The target is a bacterial 1,4-dihydroxy-2-naphthoyl-CoA hydrolase.

Target sequence: MAFVYYRTVHFADTDAAGVVYFANLLSICHEAYEASLAATHIALPQFFRSQTVAIPIAHAAIDFFQPLTCGQTLGVHLVPQASAKPSEFVITYQIYGVTHPEAVDARDRPVATATTRHVCINPSLRHRQDLPAAMVHWLNTWAEGA

Starting antibody Fv, numbered sequentially along each chain: VH: QVQLQESGPGLVKPSETLSLTCTVSGFSISKYFWHWVRQAPGKGLEWLGVILSPDLTYYNTPFTSRLTISVDTSKNQFSLKLSSVTAADTAVYYCARSLHTYLDHWGQGTLVTVSS VL: EIVLTQSPDFQSVTPKEKVTITCRASQSVGSVLHWYQQKPDQSPKLLIKHVIILESGIPSRFSGSGSGTDFTLTINSLEAEDAATYYCQQNYNSPITFGQGTKLEIK

Backbone model:
């Protein structure tokens, strides 16, 4: 199934020109990632503070197609994809503007897109490892995007 | 249309096991996440747990030793077993479906009374 | 776990009045905050998802606002059928928790 996270653009997300700065949009995408973990009941404090599993972002890219301003509501569509390497996955984000309190119209074009590459490591030993079972389930759950 | 219906005994004796089944119609149970939530008379909502797949369940902390949630995909049903019940377990029990982080469909609820 | 505290616990209201209900989270839940309506002897019904998005079929007199830790449900012109108990719910971090509820009654 596809995962969607709704979020209002706050003043603090914008730069001096009144538009969302690219790093802040990546932070909003990270909120969507956290919400998708929570939807599959991965306990976020334990997940991010684990001594045996860490999944840092190794690469991030973002494309803006429209400026985003304070007060807009965003629908952040998240689709993870398995990588050829079992210790890695990629998330593709499509961000849409929401013009009504209802859900995003599926015919709309995204206002931005982003990708992130994630690598599973043992933080104590500092080497790669396979995804834990809960993350494999998370991946399979959301990989069937729209 | 998705519909959820709880079933099971309305009266359970103390120290026994409360057992409920939720029958799901209008959608495949294997596609979503399935929850049990209860409400003691005159009280608020209490989340009990969720089943994500036959092998993956999460329980609210007070229930980890007493609660089992399971799924039977061939019958499109999931169930709850709560062992060693007391009067404090008297409540209306709801089954519910999650879509993302919210519970978008709920059963009508069934009252279970724990009494001698 | 994340504690959600609603205010008020109970409110007696006159039809056509504006009603506000607040929900305060013990820590940030981002926009993972949802509202439910439970009428007497009924199951809860999803009302608002992600703070502001009305579920299909919910009247436009209902609205939500807030972010982080402080959230508000507003009924702009109360109707008699809005007499119910309202719950906020988070799933930013497991376990799922609900507010204690706010009961609205018609004067």

Every structure and every effect of an edit described here comes from computer prediction, not from measurement.

The first mutant changes heavy-chain H to Q at position 100 (CDR-H3) and light-chain I to M at position 52 (CDR-L2). It ranks better than the starting design. Q100 keeps histidine's contact with target F3 and adds a hydrogen bond to the backbone of V4. The longer M52 reaches beyond target T73 to Y6, R7 and T8. Either edit could explain the gain, and both pass into the parent, the best design so far.

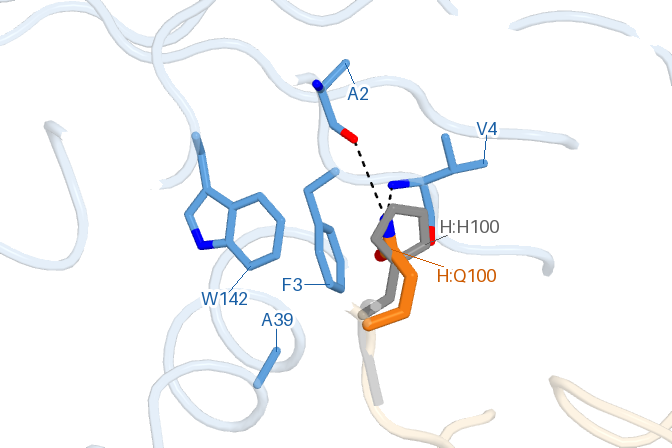
Heavy-chain H to Q at position 100, with the old side chain gray, the new one orange, and target residues including F3 and V4 blue. Here and below, any dashes link polar atoms that lie close in one sampled model; the description keeps to bonds found in a majority of the models.

Next come light-chain S to R at position 31 (CDR-L1), S to R at position 56 (CDR-L2) and Y to G at position 92 (CDR-L3). The predicted effect is strongly negative, and the mutant cannot be placed reliably on the target. In the parent, S31 hydrogen-bonds to target Y5 and Y6, while Y92 lies against target E34 and L44. Crowding the first site or emptying the second could be responsible.

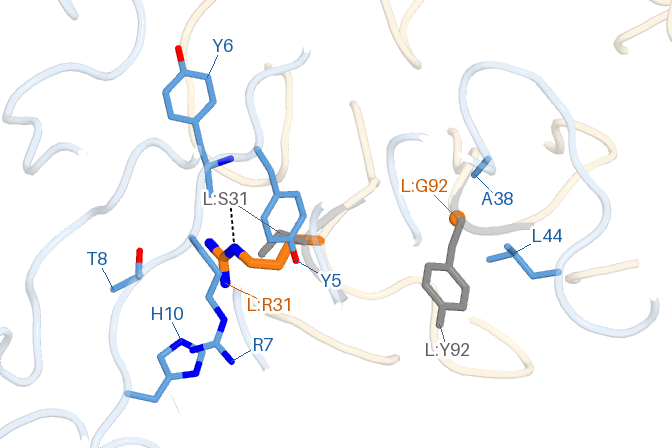
Light-chain S to R at position 31 and Y to G at position 92, with target Y5, Y6 and L44.

Another mutant combines heavy-chain L to I at position 99 (CDR-H3) with light-chain S to D at position 31 and H to N at position 50 (CDR-L2). It ranks far worse. D31 still touches target Y5 but lacks serine's hydrogen bonds, N50 keeps target Y6 but loses Y5, and I99 only grazes target M1 and W142. A looser hold on the target's N-terminal strand is a plausible cause.

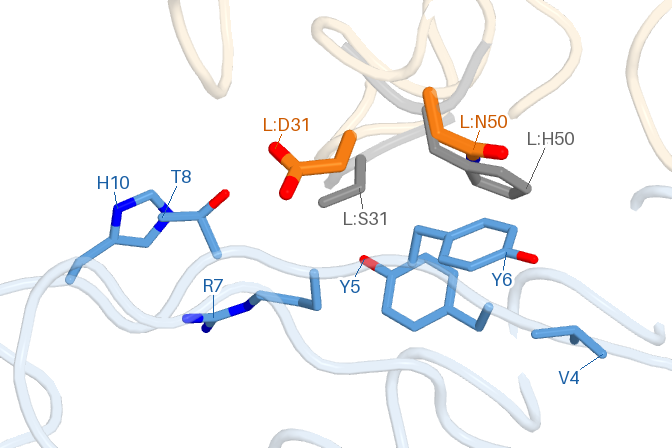
Light-chain S to D at position 31 and H to N at position 50, with target Y5 and Y6.

Heavy-chain L to I at position 52 (CDR-H2) is tried with light-chain H to L at position 50 and I to L at position 96 (CDR-L3). The result is a large predicted loss. Heavy-chain I52 meets target T40 and H137 just as leucine does. The visible differences lie in the light chain, where L50 loses target Y5, S31 drops a hydrogen bond to that same tyrosine, and L96 slips off target H41.

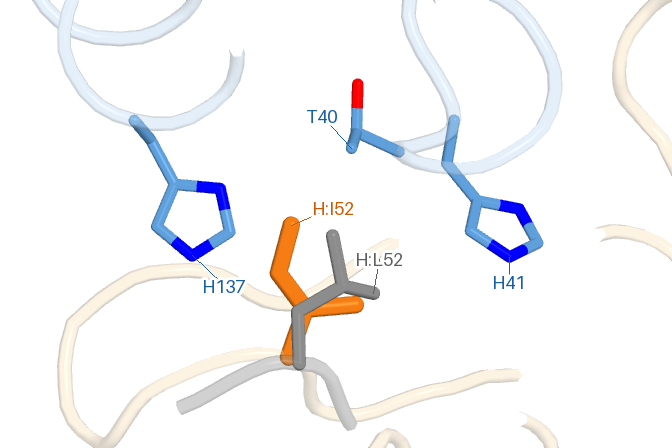
Heavy-chain L to I at position 52, with target T40, H41 and H137.

On its own, light-chain I to R at position 53 (CDR-L2) is expected to hurt. Arginine preserves the contact with target Y6 and adds hydrogen bonds to the backbone of target H100 and A103, while neighboring light-chain M52 loses target T8. The new bonds may not repay the cost of confining a flexible, charged side chain where a compact hydrophobic one sat.

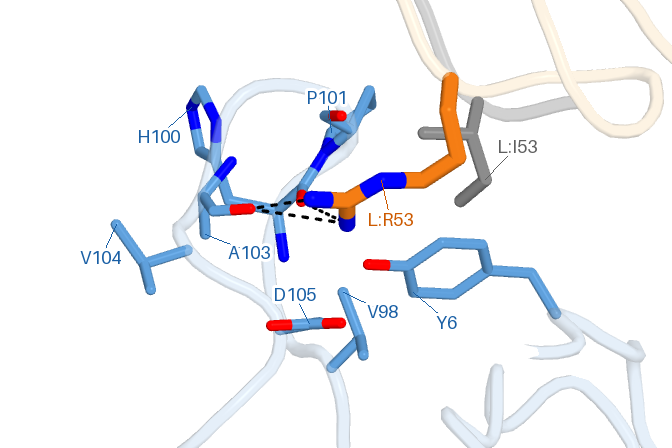
Light-chain I to R at position 53, with target Y6, H100 and A103.

Pairing heavy-chain V to T at position 50 (CDR-H2) with light-chain S to T at position 56 gives a mutant that ranks far worse. T50 still rests against target H41, and T56 makes no lasting contact. Threonine resembles valine in shape, so its hydroxyl may be unwelcome in a packed spot. Contacts also shift farther away, with heavy-chain T101 leaving target A39 and light-chain S31 losing a hydrogen bond to target Y5.

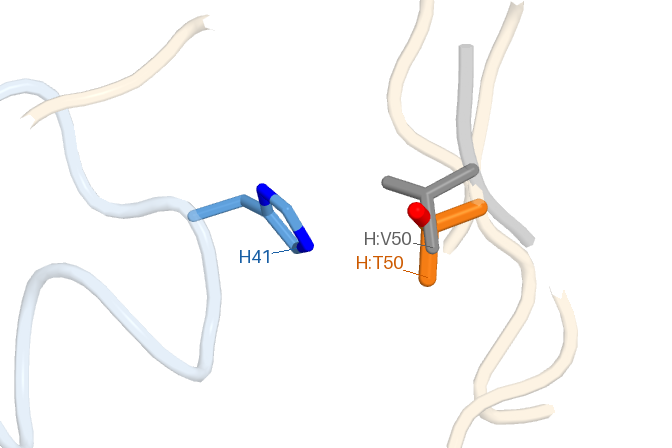
Heavy-chain V to T at position 50, with target H41.

Light-chain G to K at position 30 (CDR-L1) is expected to help. Glycine only brushes target Y5, whereas lysine reaches target E31 on a helix. A positive side chain probably suits that acidic neighbor, although no salt bridge is modelled. The gain comes despite a lost hydrogen bond between light-chain S31 and target Y5, and K30 joins the parent.

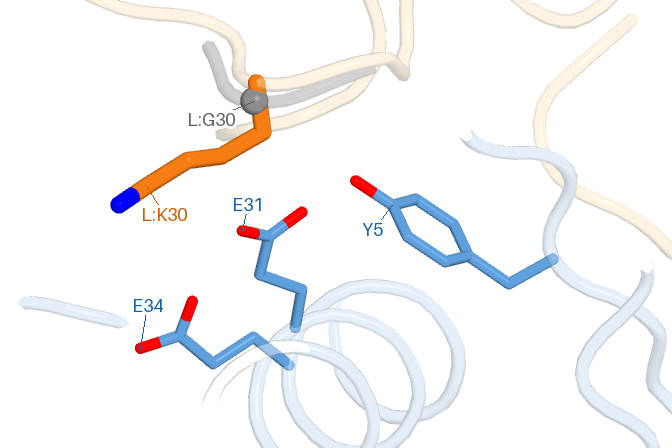
Light-chain G to K at position 30, with target Y5, E31 and E34.

The next edits are all heavy-chain: P to S at position 54 and L to E at position 56, both in CDR-H2, and L to E at position 99. Their predicted effect is positive. S54 gains a contact with target H137 that proline lacks, and E56 adds a hydrogen bond to the same histidine. E99 largely gives up leucine's contacts with target M1 and W142, which heavy-chain F33 now touches. Polar partners for H137 may be what helps, and all three edits carry forward.

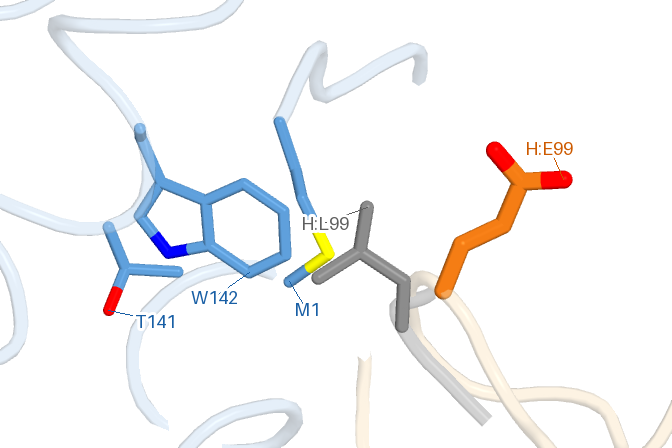
Heavy-chain L to E at position 99, with target M1, T141 and W142.

Changing heavy-chain F to R at position 33 (CDR-H1) brings a large predicted loss. The phenyl ring nestles among target M1, T40, T141 and W142. Arginine retains only W142 from that set and hydrogen-bonds to the backbone of target A39. This patch appears to want a broad, nonpolar ring more than an extra polar bond.

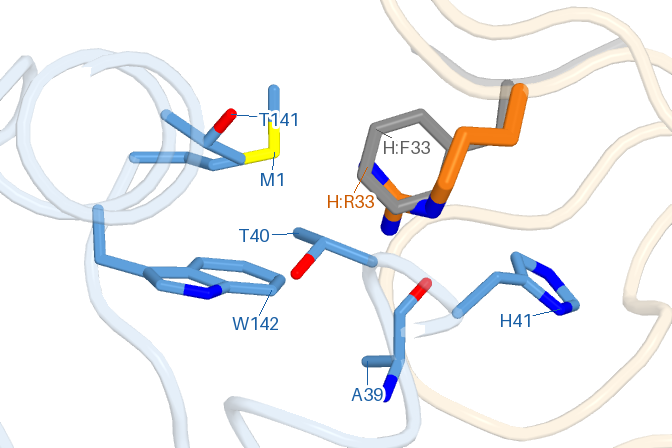
Heavy-chain F to R at position 33, with target M1, A39, T40, T141 and W142.

Heavy-chain E to L at position 56 and Q to H at position 100 restore two starting residues. This mutant ranks worse. L56 touches target H137 but cannot hydrogen-bond through its side chain, and heavy-chain S54 loses H137 too. Heavy-chain H100 bonds to the target backbone at A2 instead of V4. The result supports keeping E56 and Q100, without showing which matters more.

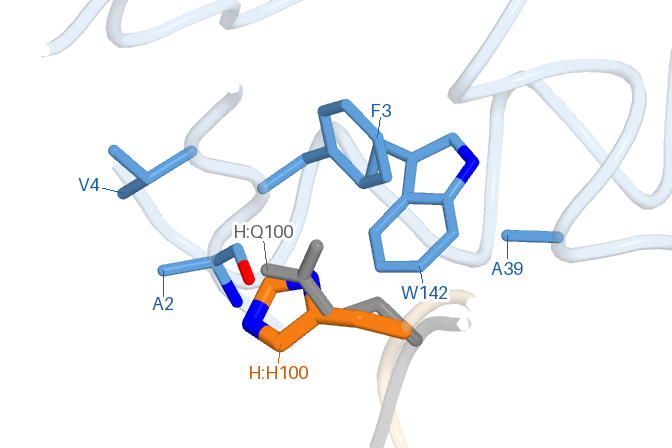
Heavy-chain Q to H at position 100, with target A2, F3 and V4.

With light-chain Y to F at position 92, the ranking is about the same. Removing the hydroxyl removes the hydrogen bond to target E34, but the ring stays against E34 and L44. That suggests the hydroxyl contributes little. The parent keeps its tyrosine.

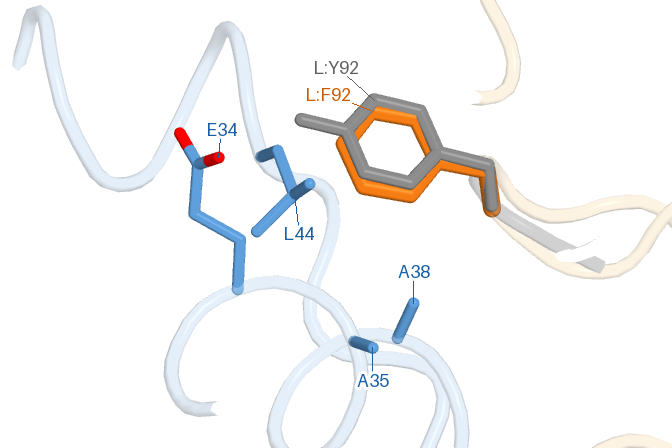
Light-chain Y to F at position 92, with target E34 and L44.

For heavy-chain Q to F at position 100, the predicted effect is strongly negative. Phenylalanine touches more of the target, spanning M1, F3, V4 and W142, but forfeits the hydrogen bond to the V4 backbone. Heavy-chain F33 also loses target M1 and T40, so the new ring may disturb a neighbor that already fits well.

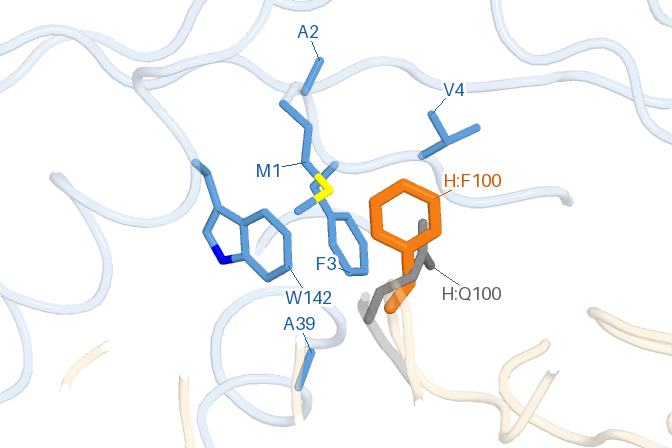
Heavy-chain Q to F at position 100, with target M1, F3, V4 and W142.

A light-chain mutant combines S to R at position 56, N to I at position 93 (CDR-L3) and I to L at position 96. It ranks about level with the parent and is not kept. R56 finds no stable partner, and I93 settles against target L44 and P45, which asparagine only skims. Meanwhile, L96 and light-chain S94 lose target H41. New hydrophobic packing may offset that loss, or neither may matter much.

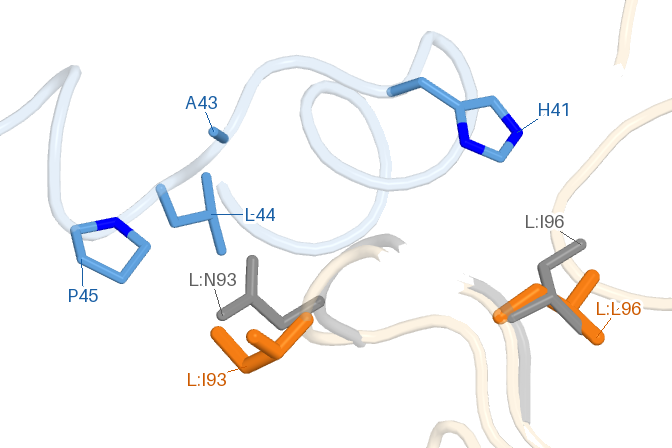
Light-chain N to I at position 93 and I to L at position 96, with target H41, L44 and P45.

Heavy-chain E to V at position 99 comes with light-chain K to I at position 30 and H to M at position 50. The predicted effect is roughly neutral, so the parent stands. V99 stays at the fringe of target M1 and W142. I30 touches target E31 and Y5, hinting that a positive charge is not essential there. M50 holds both target Y5 and Y6, unlike the earlier asparagine and leucine, which may explain why it is tolerated.

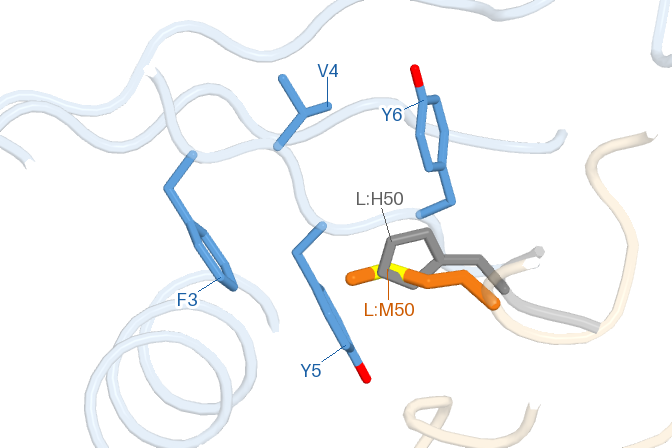
Light-chain H to M at position 50, with target Y5 and Y6.

Heavy-chain F to G at position 33, Y to R at position 58 (CDR-H2) and T to R at position 101 (CDR-H3) together rank far worse. No trustworthy arrangement of the complex emerges. In the parent, F33 fills the patch around target W142, Y58 leans on target H41, and T101 sits against target A39. Losing both rings while forcing in arginines plausibly disrupts that surface.

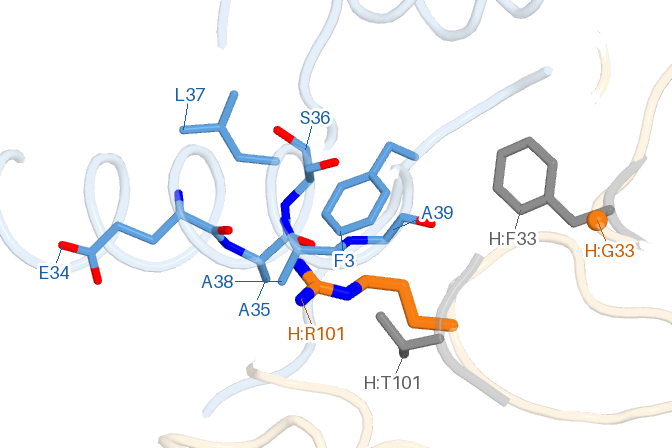
Heavy-chain T to R at position 101 and F to G at position 33, overlaid on the parent's pose, with target F3, A35, A38 and A39.

Heavy-chain E to W at position 56 and light-chain I to Y at position 53 are jointly expected to hurt. W56 covers target A134 and H137 but lacks glutamate's hydrogen bond. Y53 extends from target Y6 to T73 and P101. The added bulk may unsettle neighbors, since heavy-chain S54 loses target H137 and light-chain H50 loses target Y5.

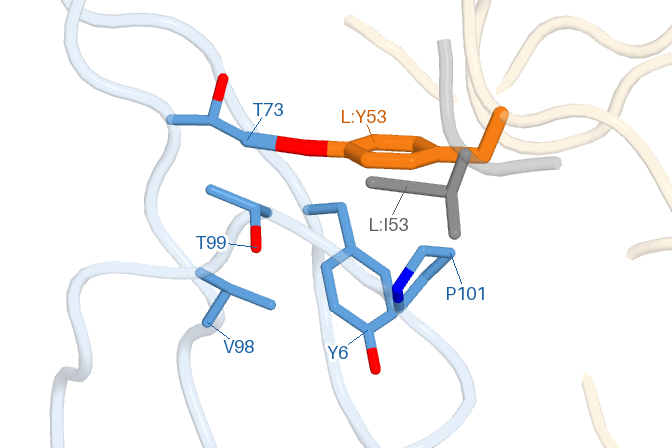
Light-chain I to Y at position 53, with target Y6, T73 and P101.

Light-chain S to M at position 56 leaves the ranking essentially unchanged and is not adopted. Both side chains make only glancing contact with target E102, consistent with a position at the rim of the interface.

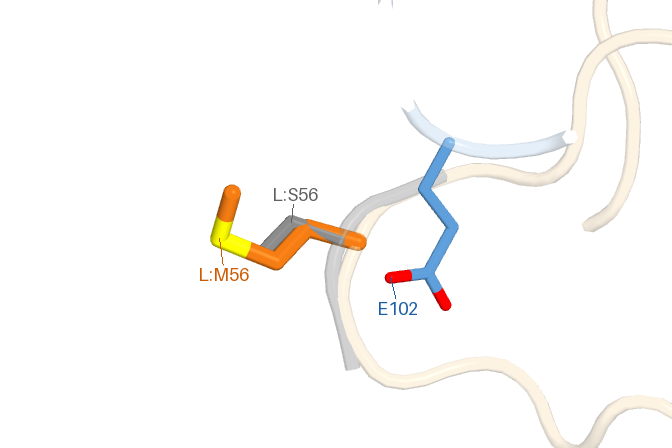
Light-chain S to M at position 56, with target E102.

The best design overall carries heavy-chain S54, E56, E99 and Q100 with light-chain K30 and M52. It ranks far better than the start, and its interface is predicted with confidence.

Its sequence is: VH: QVQLQESGPGLVKPSETLSLTCTVSGFSISKYFWHWVRQAPGKGLEWLGVILSSDETYYNTPFTSRLTISVDTSKNQFSLKLSSVTAADTAVYYCARSEQTYLDHWGQGTLVTVSS VL: EIVLTQSPDFQSVTPKEKVTITCRASQSVKSVLHWYQQKPDQSPKLLIKHVMILESGIPSRFSGSGSGTDFTLTINSLEAEDAATYYCQQNYNSPITFGQGTKLEIK

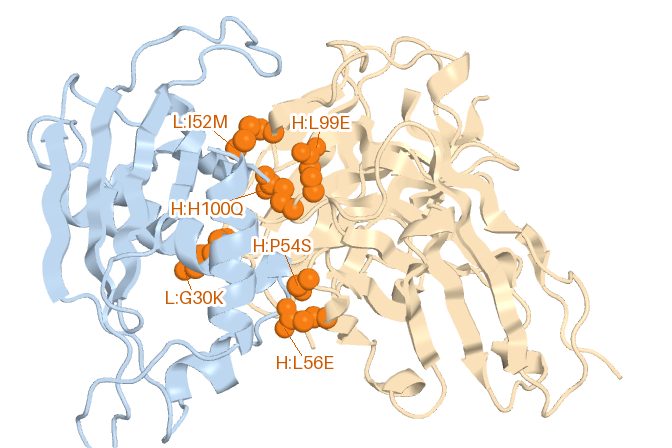
The final complex, with the target pale blue, the binder pale orange, and side chains that differ from the start as orange spheres.

Against this target, the predictions favor polar side chains that hydrogen-bond to the N-terminal strand: heavy-chain Q100 at target V4, and a small light-chain S31 at target Y5 and Y6. Nearby, they favor light-chain H or M at position 50, a flexible M at 52, a compact hydrophobic I at 53, and a side chain at 30 long enough to reach target E31. Several of these preferences rest on combined edits and remain tentative.

Around the helices, the predictions favor an aromatic heavy-chain F33 against target T40, T141 and W142, and polar heavy-chain S54 and E56 beside target H137. Target H41 appears well served by nonpolar heavy-chain V50 and the rings of W47 and Y58, while either Y or F at light-chain position 92 suits target E34 and L44. Light-chain position 56 looks permissive.

The edits to avoid are arginine at heavy-chain 33 or light-chain 53, phenylalanine at heavy-chain 100 and, less certainly, charged replacements for light-chain S31 or threonine at heavy-chain 50. Extra contacts alone do not ensure a predicted gain, especially when they cost a hydrogen bond or a neighbor's packing.